A binder for this site on a bacterial PIN domain-containing protein faces a mixed surface of acidic side chains, polar helix and loop residues, and scattered hydrophobic groups. Covering that surface displaces water, so the chemical problem is to give buried polar groups new partners while fitting closely against the nonpolar ones.

Target sequence: MKLLLDTHTFLWWTGASERLSERVDSLLADPSNELILSVARVWEMQIKLQLGKLNLELPLRELIETQQQTNNMQLLPIQVTHVWALENLPIAHKDPFDRILIAQATVEQHPLLSIDAIFDAYPVNRVW

Starting minibinder, 64 residues: MSPDARALLRFLREDGPGIMEYFQQIDDPRIHAALVRQVRHRGARRGIDVDDDTIRAVLREPVQ

Backbone model:
């Protein structure tokens, strides 16, 4: 199963796995599942690091590369089809990074592993 | 080796050989520490309680 990770899900998987639900931890640990991280979330984390709003034990690049090597995590680039899908989303006060993630989850038809119930307002399969 | 260390080795060979392979390929202590913490968490979920030195020894075992 292809599982799209939210930022907190990725960070907790890499450094604070006790914060994950039992369901999400089991899904991430199952080697038959493919872990997918949006490049938009990588971009968001880079901004937060530069602003001093995020601290990591490894540089972000090494953290991502470790997950690619040990867990076969894949990066999902932003494609123009994801951008066009934004037209179908309500224009609420949502973070642009959340909006593109919703569009990607919708277009790609991947379950989104996220603790954030705000995603339930959209046509995404949120799992926690 | 202890019963818990043998259980951890069996688990890693079956479900996490990529962690063992990467630990053995890379020689960066920061990456090793992150991998050890990940292994400790996954082991704890399975009732395996071992210290960091034991985890490192298990991660150095042959992958197969």
């Amino acid at each position: 199963m292809k599982l799209l990770l939210d930022t907190h899900t990725f960070l907790w998987w890499t450094g604070a796995s006790e914060r994950l639900s039992e369901r999400v931890d089991s899904l991430l640990a199952d080697p038959s599942n493919e872990l997918i991280l949006s490049v938009a979330r990588v971009w968001e984390m880079q901004i937060k690091l530069q602003l001093g709003k995020l601290n990591l034990e490894l540089p972000l690049r090494e953290l991502i590369e470790t997950q690619q090597q040990t867990n076969n995590m894949q990066l999902l680039p932003i494609q123009v089809t994801h951008v066009w899908a934004l037209e179908n989303l309500p224009i609420a006060h949502k973070d642009p990074f959340d909006r593109i993630l919703i569009a990607q989850a919708t277009v790609e038809q991947h379950p989104l592993l996220s603790i954030d119930a705000i995603f339930d307002a959209y046509p995404v399969n949120r799992v926690w | 080796m202890s019963p818990d260390a043998r259980a951890l080795l069996r688990f890693l060979r079956e479900d996490g050989p990529g962690i063992m392979e990467y630990f053995q390929q890379i020689d960066d202590p920061r990456i090793h520490a992150a991998l050890v913490r990940q292994v400790r968490h996954r082991g704890a979920r399975r009732g395996i309680d071992v210290d960091d030195d034991t985890i490192r020894a298990v991660l150095r075992e042959p992958v197969q």

All structures and binding changes here are computed predictions, unconfirmed by measurement. Each variant is made from, and compared with, the current lead, which at first is the starting design. Mutations always refer to the binder.

Problem: Is binding to the target diminished in the D15->H variant?

Solution: No; it is predicted to be greatly enhanced. In helix 1, D15 only grazes target P31, whereas histidine hydrogen-bonds to the backbone of target A29, possibly by supplying a donor that aspartate lacks. Farther away, binder Q38 gains contact with target T14, and binder H41 with target A16 and S17. This variant becomes the current lead.

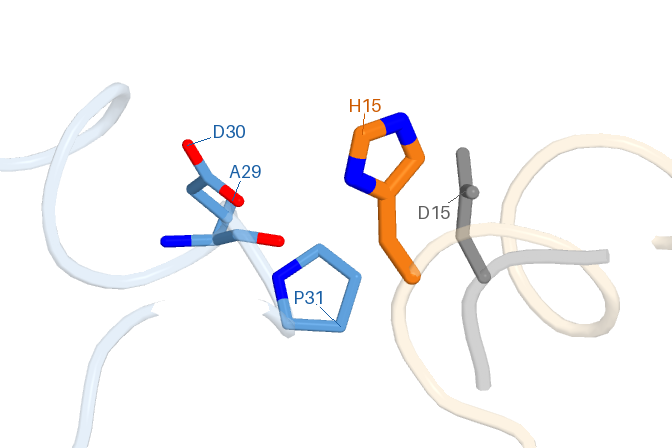
D15->H beside target A29, D30 and P31, with the old side chain gray, the new one orange and target residues blue. Dashes in these pictures mark polar contacts in a single prediction; the discussion ignores those that don't recur across predictions.

Problem: Is A34->L/H41->Q/R45->K, all in helix 3, something I'd regret ordering?

Solution: Probably; predicted binding gets worse. L34 extends alanine's contact with target L58 to L63 and T66. Q41 bonds to the target backbone from G15 to S17 but lacks histidine's hydrogen bond to target E18. K45 keeps the salt bridge to target D25 while losing arginine's bonds to the target backbone at E18 and S21. The polar losses may outweigh the added packing, though no mutation can be blamed individually.

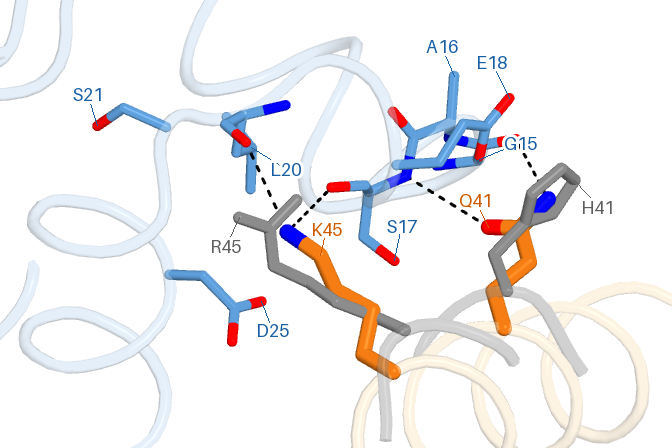
R45->K and H41->Q with target G15 to E18, L20, S21 and D25.

Problem: Would Y22->F/R37->S/R42->F bind more weakly than the current lead, or more strongly?

Solution: Far more weakly, by prediction, and no reliable bound arrangement emerges. In the lead, Y22 of helix 2 rests against target T66, Q69 and T70. In helix 3, R37 pairs with target E57, and R42 lies against target W13 and bonds to its backbone. Stripping polar groups from all these positions may be too costly, but their effects cannot be separated.

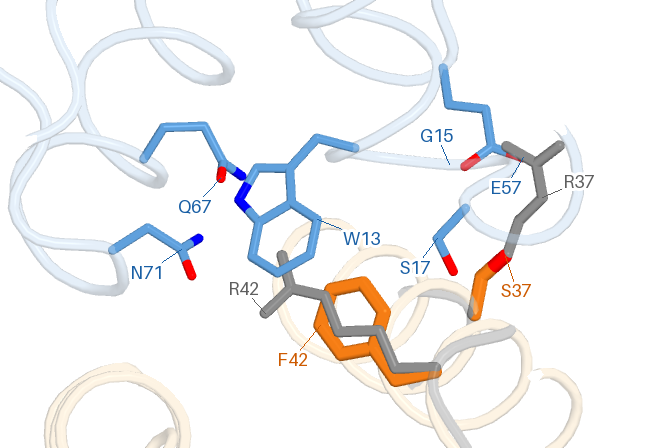
R42->F and R37->S laid onto the earlier design's pose, near target W13, G15, E57 and N71.

Problem: Should I expect G16->M to leave binding intact, or change it?

Solution: Expect a large change for the worse. This loop glycine has no lasting target contact, and methionine merely brushes target N71, while neighbouring binder H15 loses its bond to target A29. In this lead, the loop may have trouble accommodating a side chain without disturbing its surroundings.

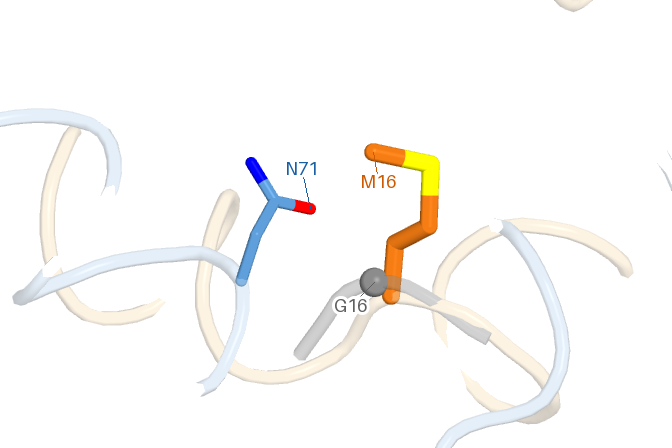
G16->M near target N71.

Problem: Can you tell me if G18->D/Q38->K/R45->Q compromises binding?

Solution: Yes, predicted binding is severely compromised, and the binder cannot be placed with confidence. In the lead, G18 of helix 2 skims target Q69 and T70, Q38 of helix 3 bonds to target Q67, and R45 engages target D25 and nearby backbone. The new charges or the removal of arginine could each contribute.

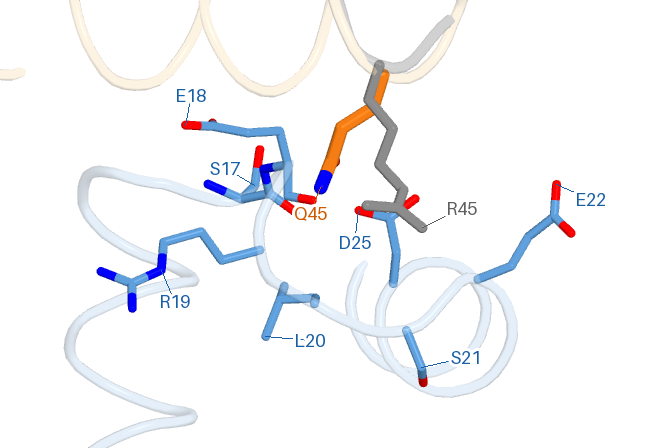
R45->Q laid onto the earlier design's pose, with target S17 to E22 and D25.

Problem: Is binding diminished in the D28->P variant?

Solution: Yes, greatly diminished in the prediction. Loop residue D28 sits near target E62, so removing its like charge looks attractive. Yet proline makes no stable contact and the binder shifts, losing the R30 salt bridge to target E62, the H15 bond to target A29 and the A34 contact with target L58. Fresh contacts through binder H32 and H41 do not compensate. Proline's restricted backbone may redirect the loop into helix 3.

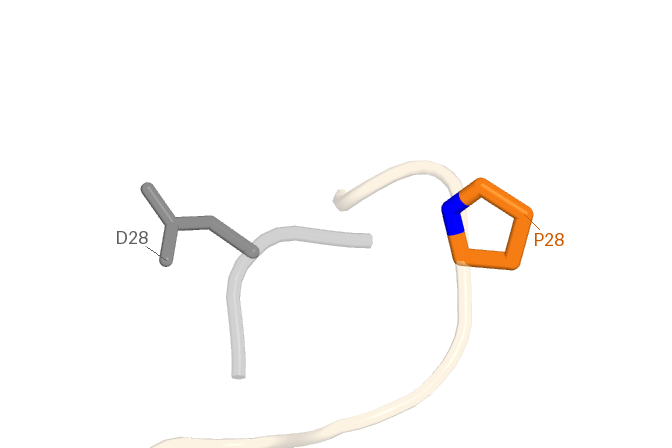
D28->P, with the old binder laid onto the new pose.

Problem: Would I regret ordering F11->W/A34->H/I55->V, binding-wise?

Solution: No, it improves predicted binding. Where A34 meets only target L58, histidine fits against target T14, E57 and L58 and hydrogen-bonds to target E57 and Q67. W11 in helix 1 just reaches target A29, and position 55 in helix 4 stays off the interface. A ring that both fills space and bonds is a plausible source of the gain, although A34->H is not tested alone. Despite losing the H15 bond to target A29, this becomes the current lead, with all three mutations joining D15->H.

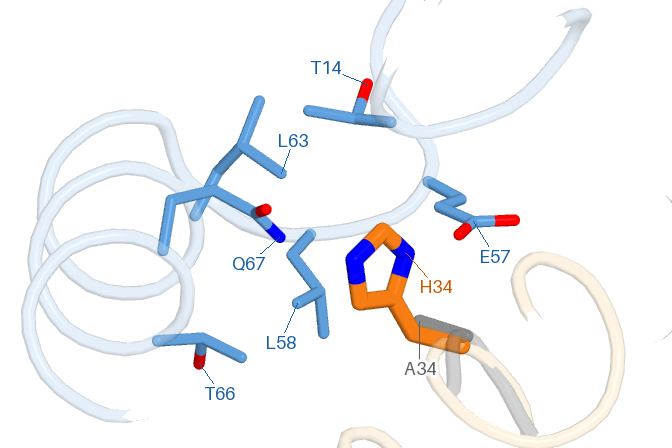
A34->H among target T14, E57, L58, L63, T66 and Q67.

Problem: Would the E14->V variant bind more weakly or more strongly than the current lead?

Solution: Probably neither; the predictions are roughly equal. Glutamate and valine alike only graze target P31 from helix 1, which suggests that charge matters little here. The lead keeps E14.

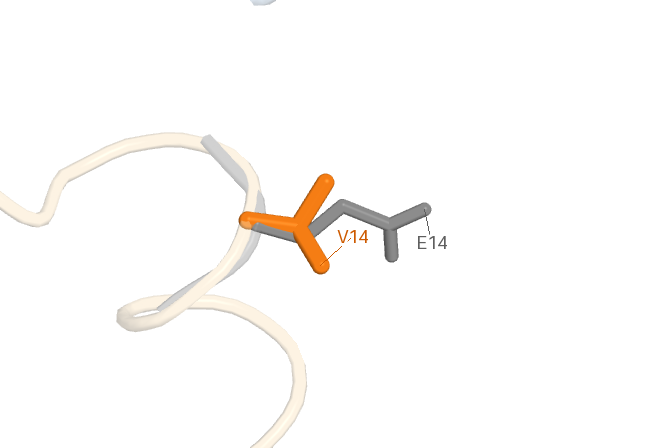
The E14->V mutation on the binder.

Problem: Should I expect E14->A/I31->V/R37->D to leave binding intact, or change it?

Solution: Expect it to stay about intact. A14 remains marginal near target P31. In helix 3, shortening I31 loosens its contact with target L58, and D37 gives up the salt bridge to target E57, scarcely reaching target G15. That bridge seems dispensable here, unless the other mutations offset its loss. None is carried forward.

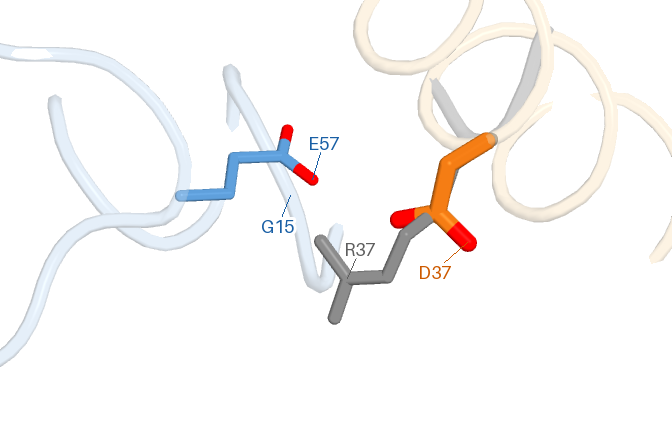
R37->D with target G15 and E57.

Problem: Does Q38->R compromise binding?

Solution: Yes, modelled binding is compromised. Glutamine nestles against target T14 and bonds to target Q67; arginine bonds to target T66 and T70 instead. Binder H34 and R42 also lose their respective bonds to target Q67 and N71. The longer, charged side chain apparently fits this polar network less well.

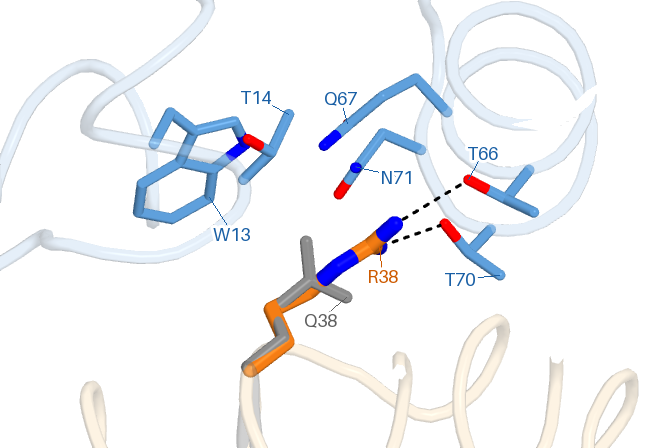
Q38->R among target W13, T14, T66, Q67, T70 and N71.

Problem: Is binding diminished in the H15->Y/G18->A/R45->S variant?

Solution: No, it is predicted to be essentially undiminished. Serine is too short to keep arginine's bonds to the target backbone at S17, L20 and S21. Meanwhile Y15 leans on target P31 in place of A29, and A18 settles against target T70. The new packing may offset the loss, or R45 may matter less than its contacts suggest. The lead is unchanged.

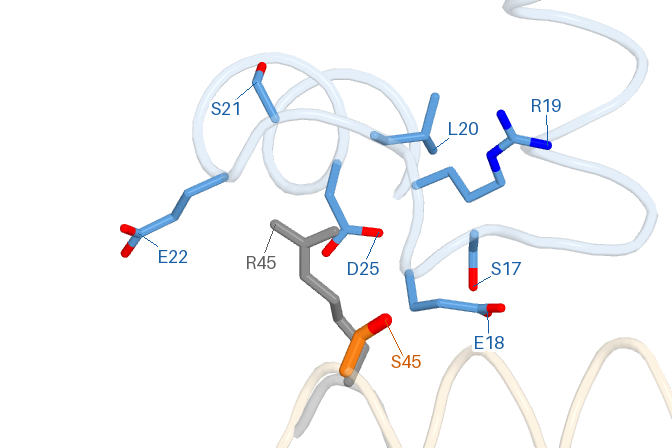
R45->S beside target S17 to E22 and D25.

Problem: Is R37->Q/Q38->R/R45->F something I'd regret ordering?

Solution: Probably; computed binding gets much worse. Q37 loses the salt bridge to target E57, R38 trades target T14 and Q67 for T70, and F45 lies against target E18 with a ring that cannot replace arginine's hydrogen bonds. Binder H34 also loses its bonds to target E57 and Q67. Q38->R is unfavorable alone, and the larger drop suggests that its companions add to the damage.

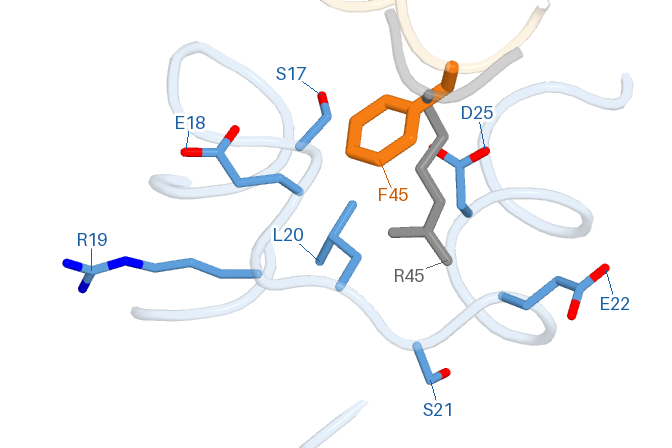
R45->F beside target S17 to E22 and D25.

Problem: Would R42->Q make binding weaker than in the current lead, or stronger?

Solution: Probably neither; modelled binding is about equal. Glutamine preserves both the packing against target W13 and the bond to its backbone, though the bond to target N71 goes. The position therefore seems not to require a positive charge. The lead keeps R42.

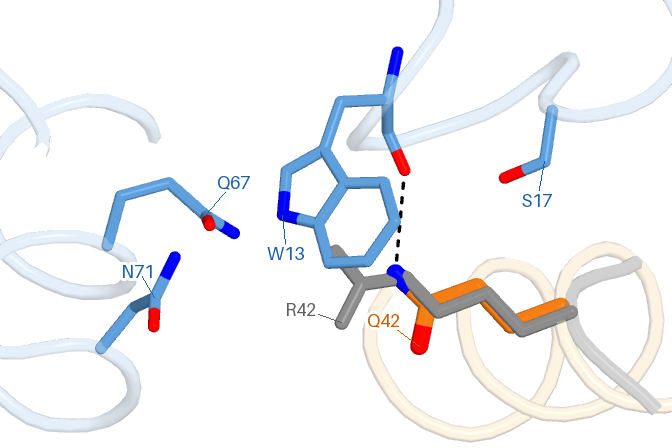
R42->Q with target W13, S17, Q67 and N71.

Problem: Should I expect L35->A, in helix 3, to leave binding intact or change it?

Solution: Expect a change for the worse. Leucine presses against target T66, which alanine does not steadily reach. Binder H34 gains contact with target L63 but loses its bond to target Q67, and binder H15 leaves target A29. Leucine's nonpolar bulk probably helps seat the helix.

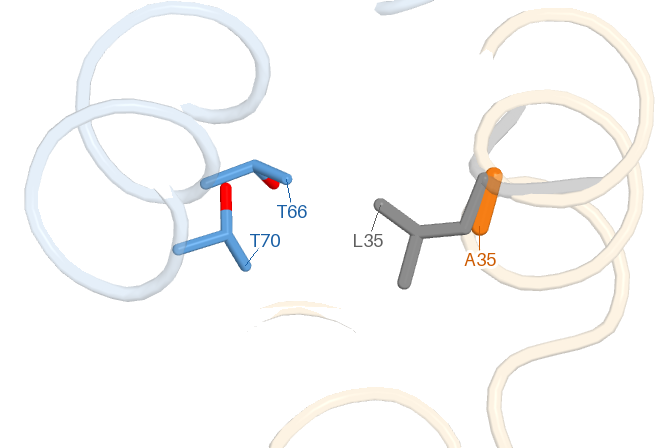
L35->A opposite target T66 and T70.

Problem: Can you tell me if L35->R compromises binding?

Solution: Yes, severely, according to the prediction, which yields no trustworthy complex. With no new contacts to inspect, one inference is that a long, charged side chain cannot occupy leucine's place against target T66. Together with the alanine result, this suggests that both size and nonpolar character matter.

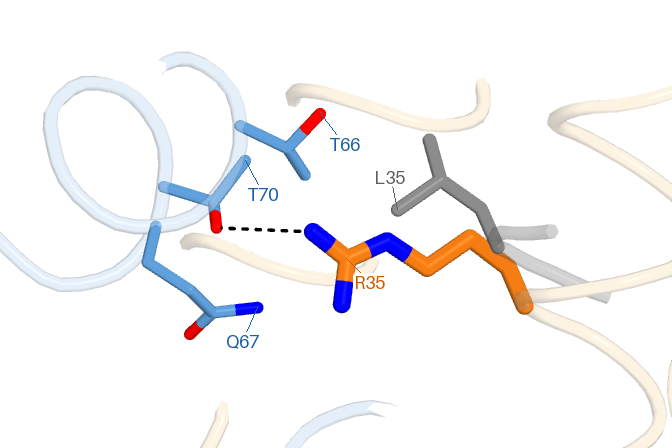
L35->R with target T66, Q67 and T70.

Problem: Is binding diminished in the H34->I/R37->L/Q38->D variant?

Solution: Yes, it is predicted to be greatly diminished, and the binder's placement becomes uncertain. Isoleucine cannot reproduce histidine's bonds to target E57 and Q67, leucine cannot form a salt bridge with target E57, and aspartate brings negative charge where glutamine meets target T14 and Q67. Together they probably dismantle the polar middle of the interface.

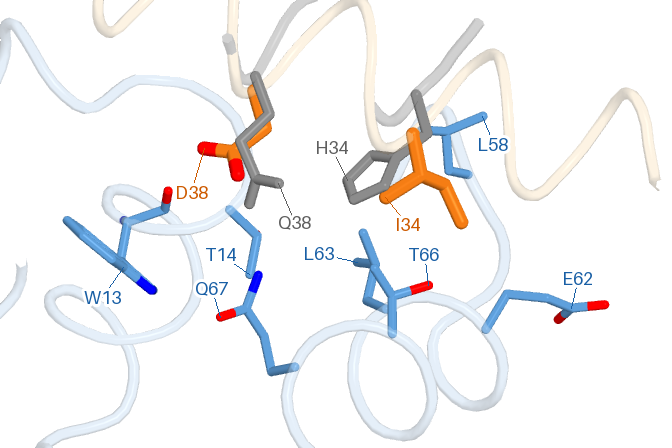
H34->I and Q38->D with target residues including T14, L58, T66 and Q67.

Problem: Binding-wise, would I regret ordering R37->K?

Solution: Not really; predicted binding is about unchanged. Lysine retains the salt bridge to target E57 and also lies against that residue, while binder H34 loses its bond to it. One flexible cation appears to stand in for another, and the lead keeps R37.

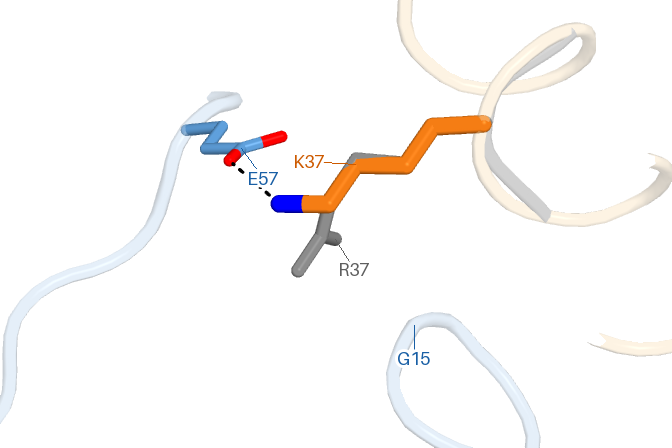
R37->K with target G15 and E57.

Problem: Would the H41->R variant bind more weakly than the current lead, or more strongly?

Solution: More strongly, the prediction says. Arginine keeps histidine's packing and backbone bond at target G15, and turns the hydrogen bond with target E18 into a salt bridge. Its reach and dependable positive charge probably suit that acid. Binder Q38 gains a bond to the backbone of target T14, although binder H34 and R42 lose theirs to target Q67 and N71. This becomes the current lead.

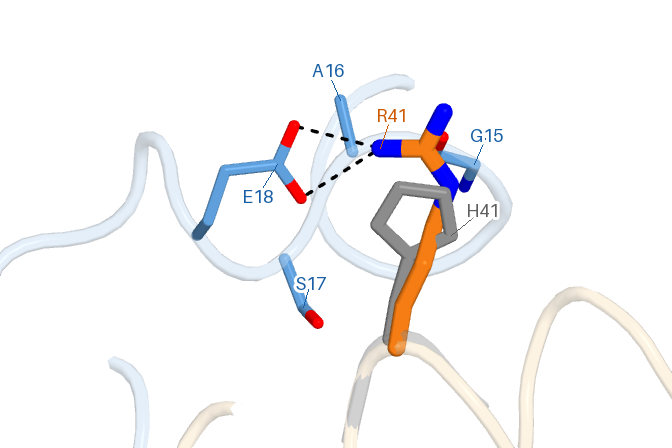
H41->R beside target G15, A16, S17 and E18.

Problem: Should I expect G16->M, made in this lead, to leave binding intact or change it?

Solution: Expect it to stay roughly intact. Glycine still has no lasting contact, but methionine now rests against target W13 and A29. The same mutation is very damaging in the earlier lead, so the intervening mutations apparently let it settle differently; the contacts do not show which is responsible. It is not carried forward.

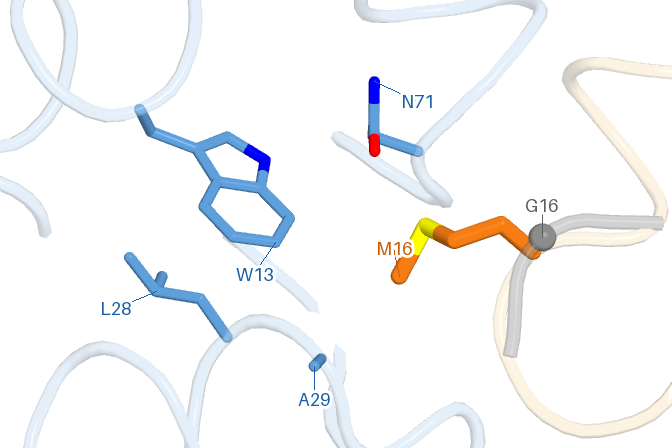
G16->M among target W13, L28, A29 and N71.

The best design overall carries F11->W/D15->H/A34->H/H41->R/I55->V. It is predicted to bind far better than the starting design, with a confidently modelled interface.

Final sequence: MSPDARALLRWLREHGPGIMEYFQQIDDPRIHAHLVRQVRRRGARRGIDVDDDTVRAVLREPVQ

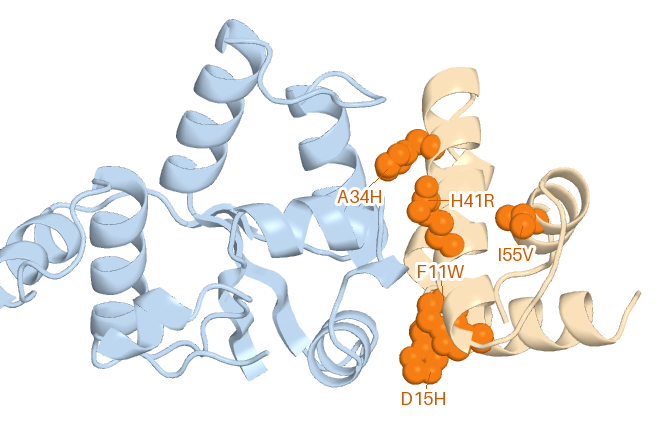
The final complex, with the target pale blue, the binder pale orange and side chains that differ from the start as orange spheres.

The predictions favor a binder whose helix 3 offers hydrogen-bond donors to the target's backbone and positive charges to its acids. Arginine is preferred to histidine at binder position 41, facing target G15 and E18. Neutral glutamine suits position 38, beside target T14, and a sizeable nonpolar residue such as leucine suits 35, opposite target T66. Histidine at 34 fits target T14, E57 and L58, though its support comes from a combined mutation. Either arginine or glutamine at 42 serves target W13. Beyond this helix, histidine is much preferred to aspartate at 15, near target A29, while binder I19 and Y22 cover the patch around target T70.

The modelled salt bridges are not all essential. Binder R45 and R46 pair with target D25, R30 with target E62, and R37 with target E57, yet some variants lacking R37 or R45 hold their ground, and R30 and R46 go untested. The predictions argue against shrinking or charging binder position 35, placing a charged residue at 38 (isolated only for arginine), and putting proline at 28. They also favor caution in replacing several polar contacts at once, and in adding bulk at 16, where the result depends on the surrounding sequence.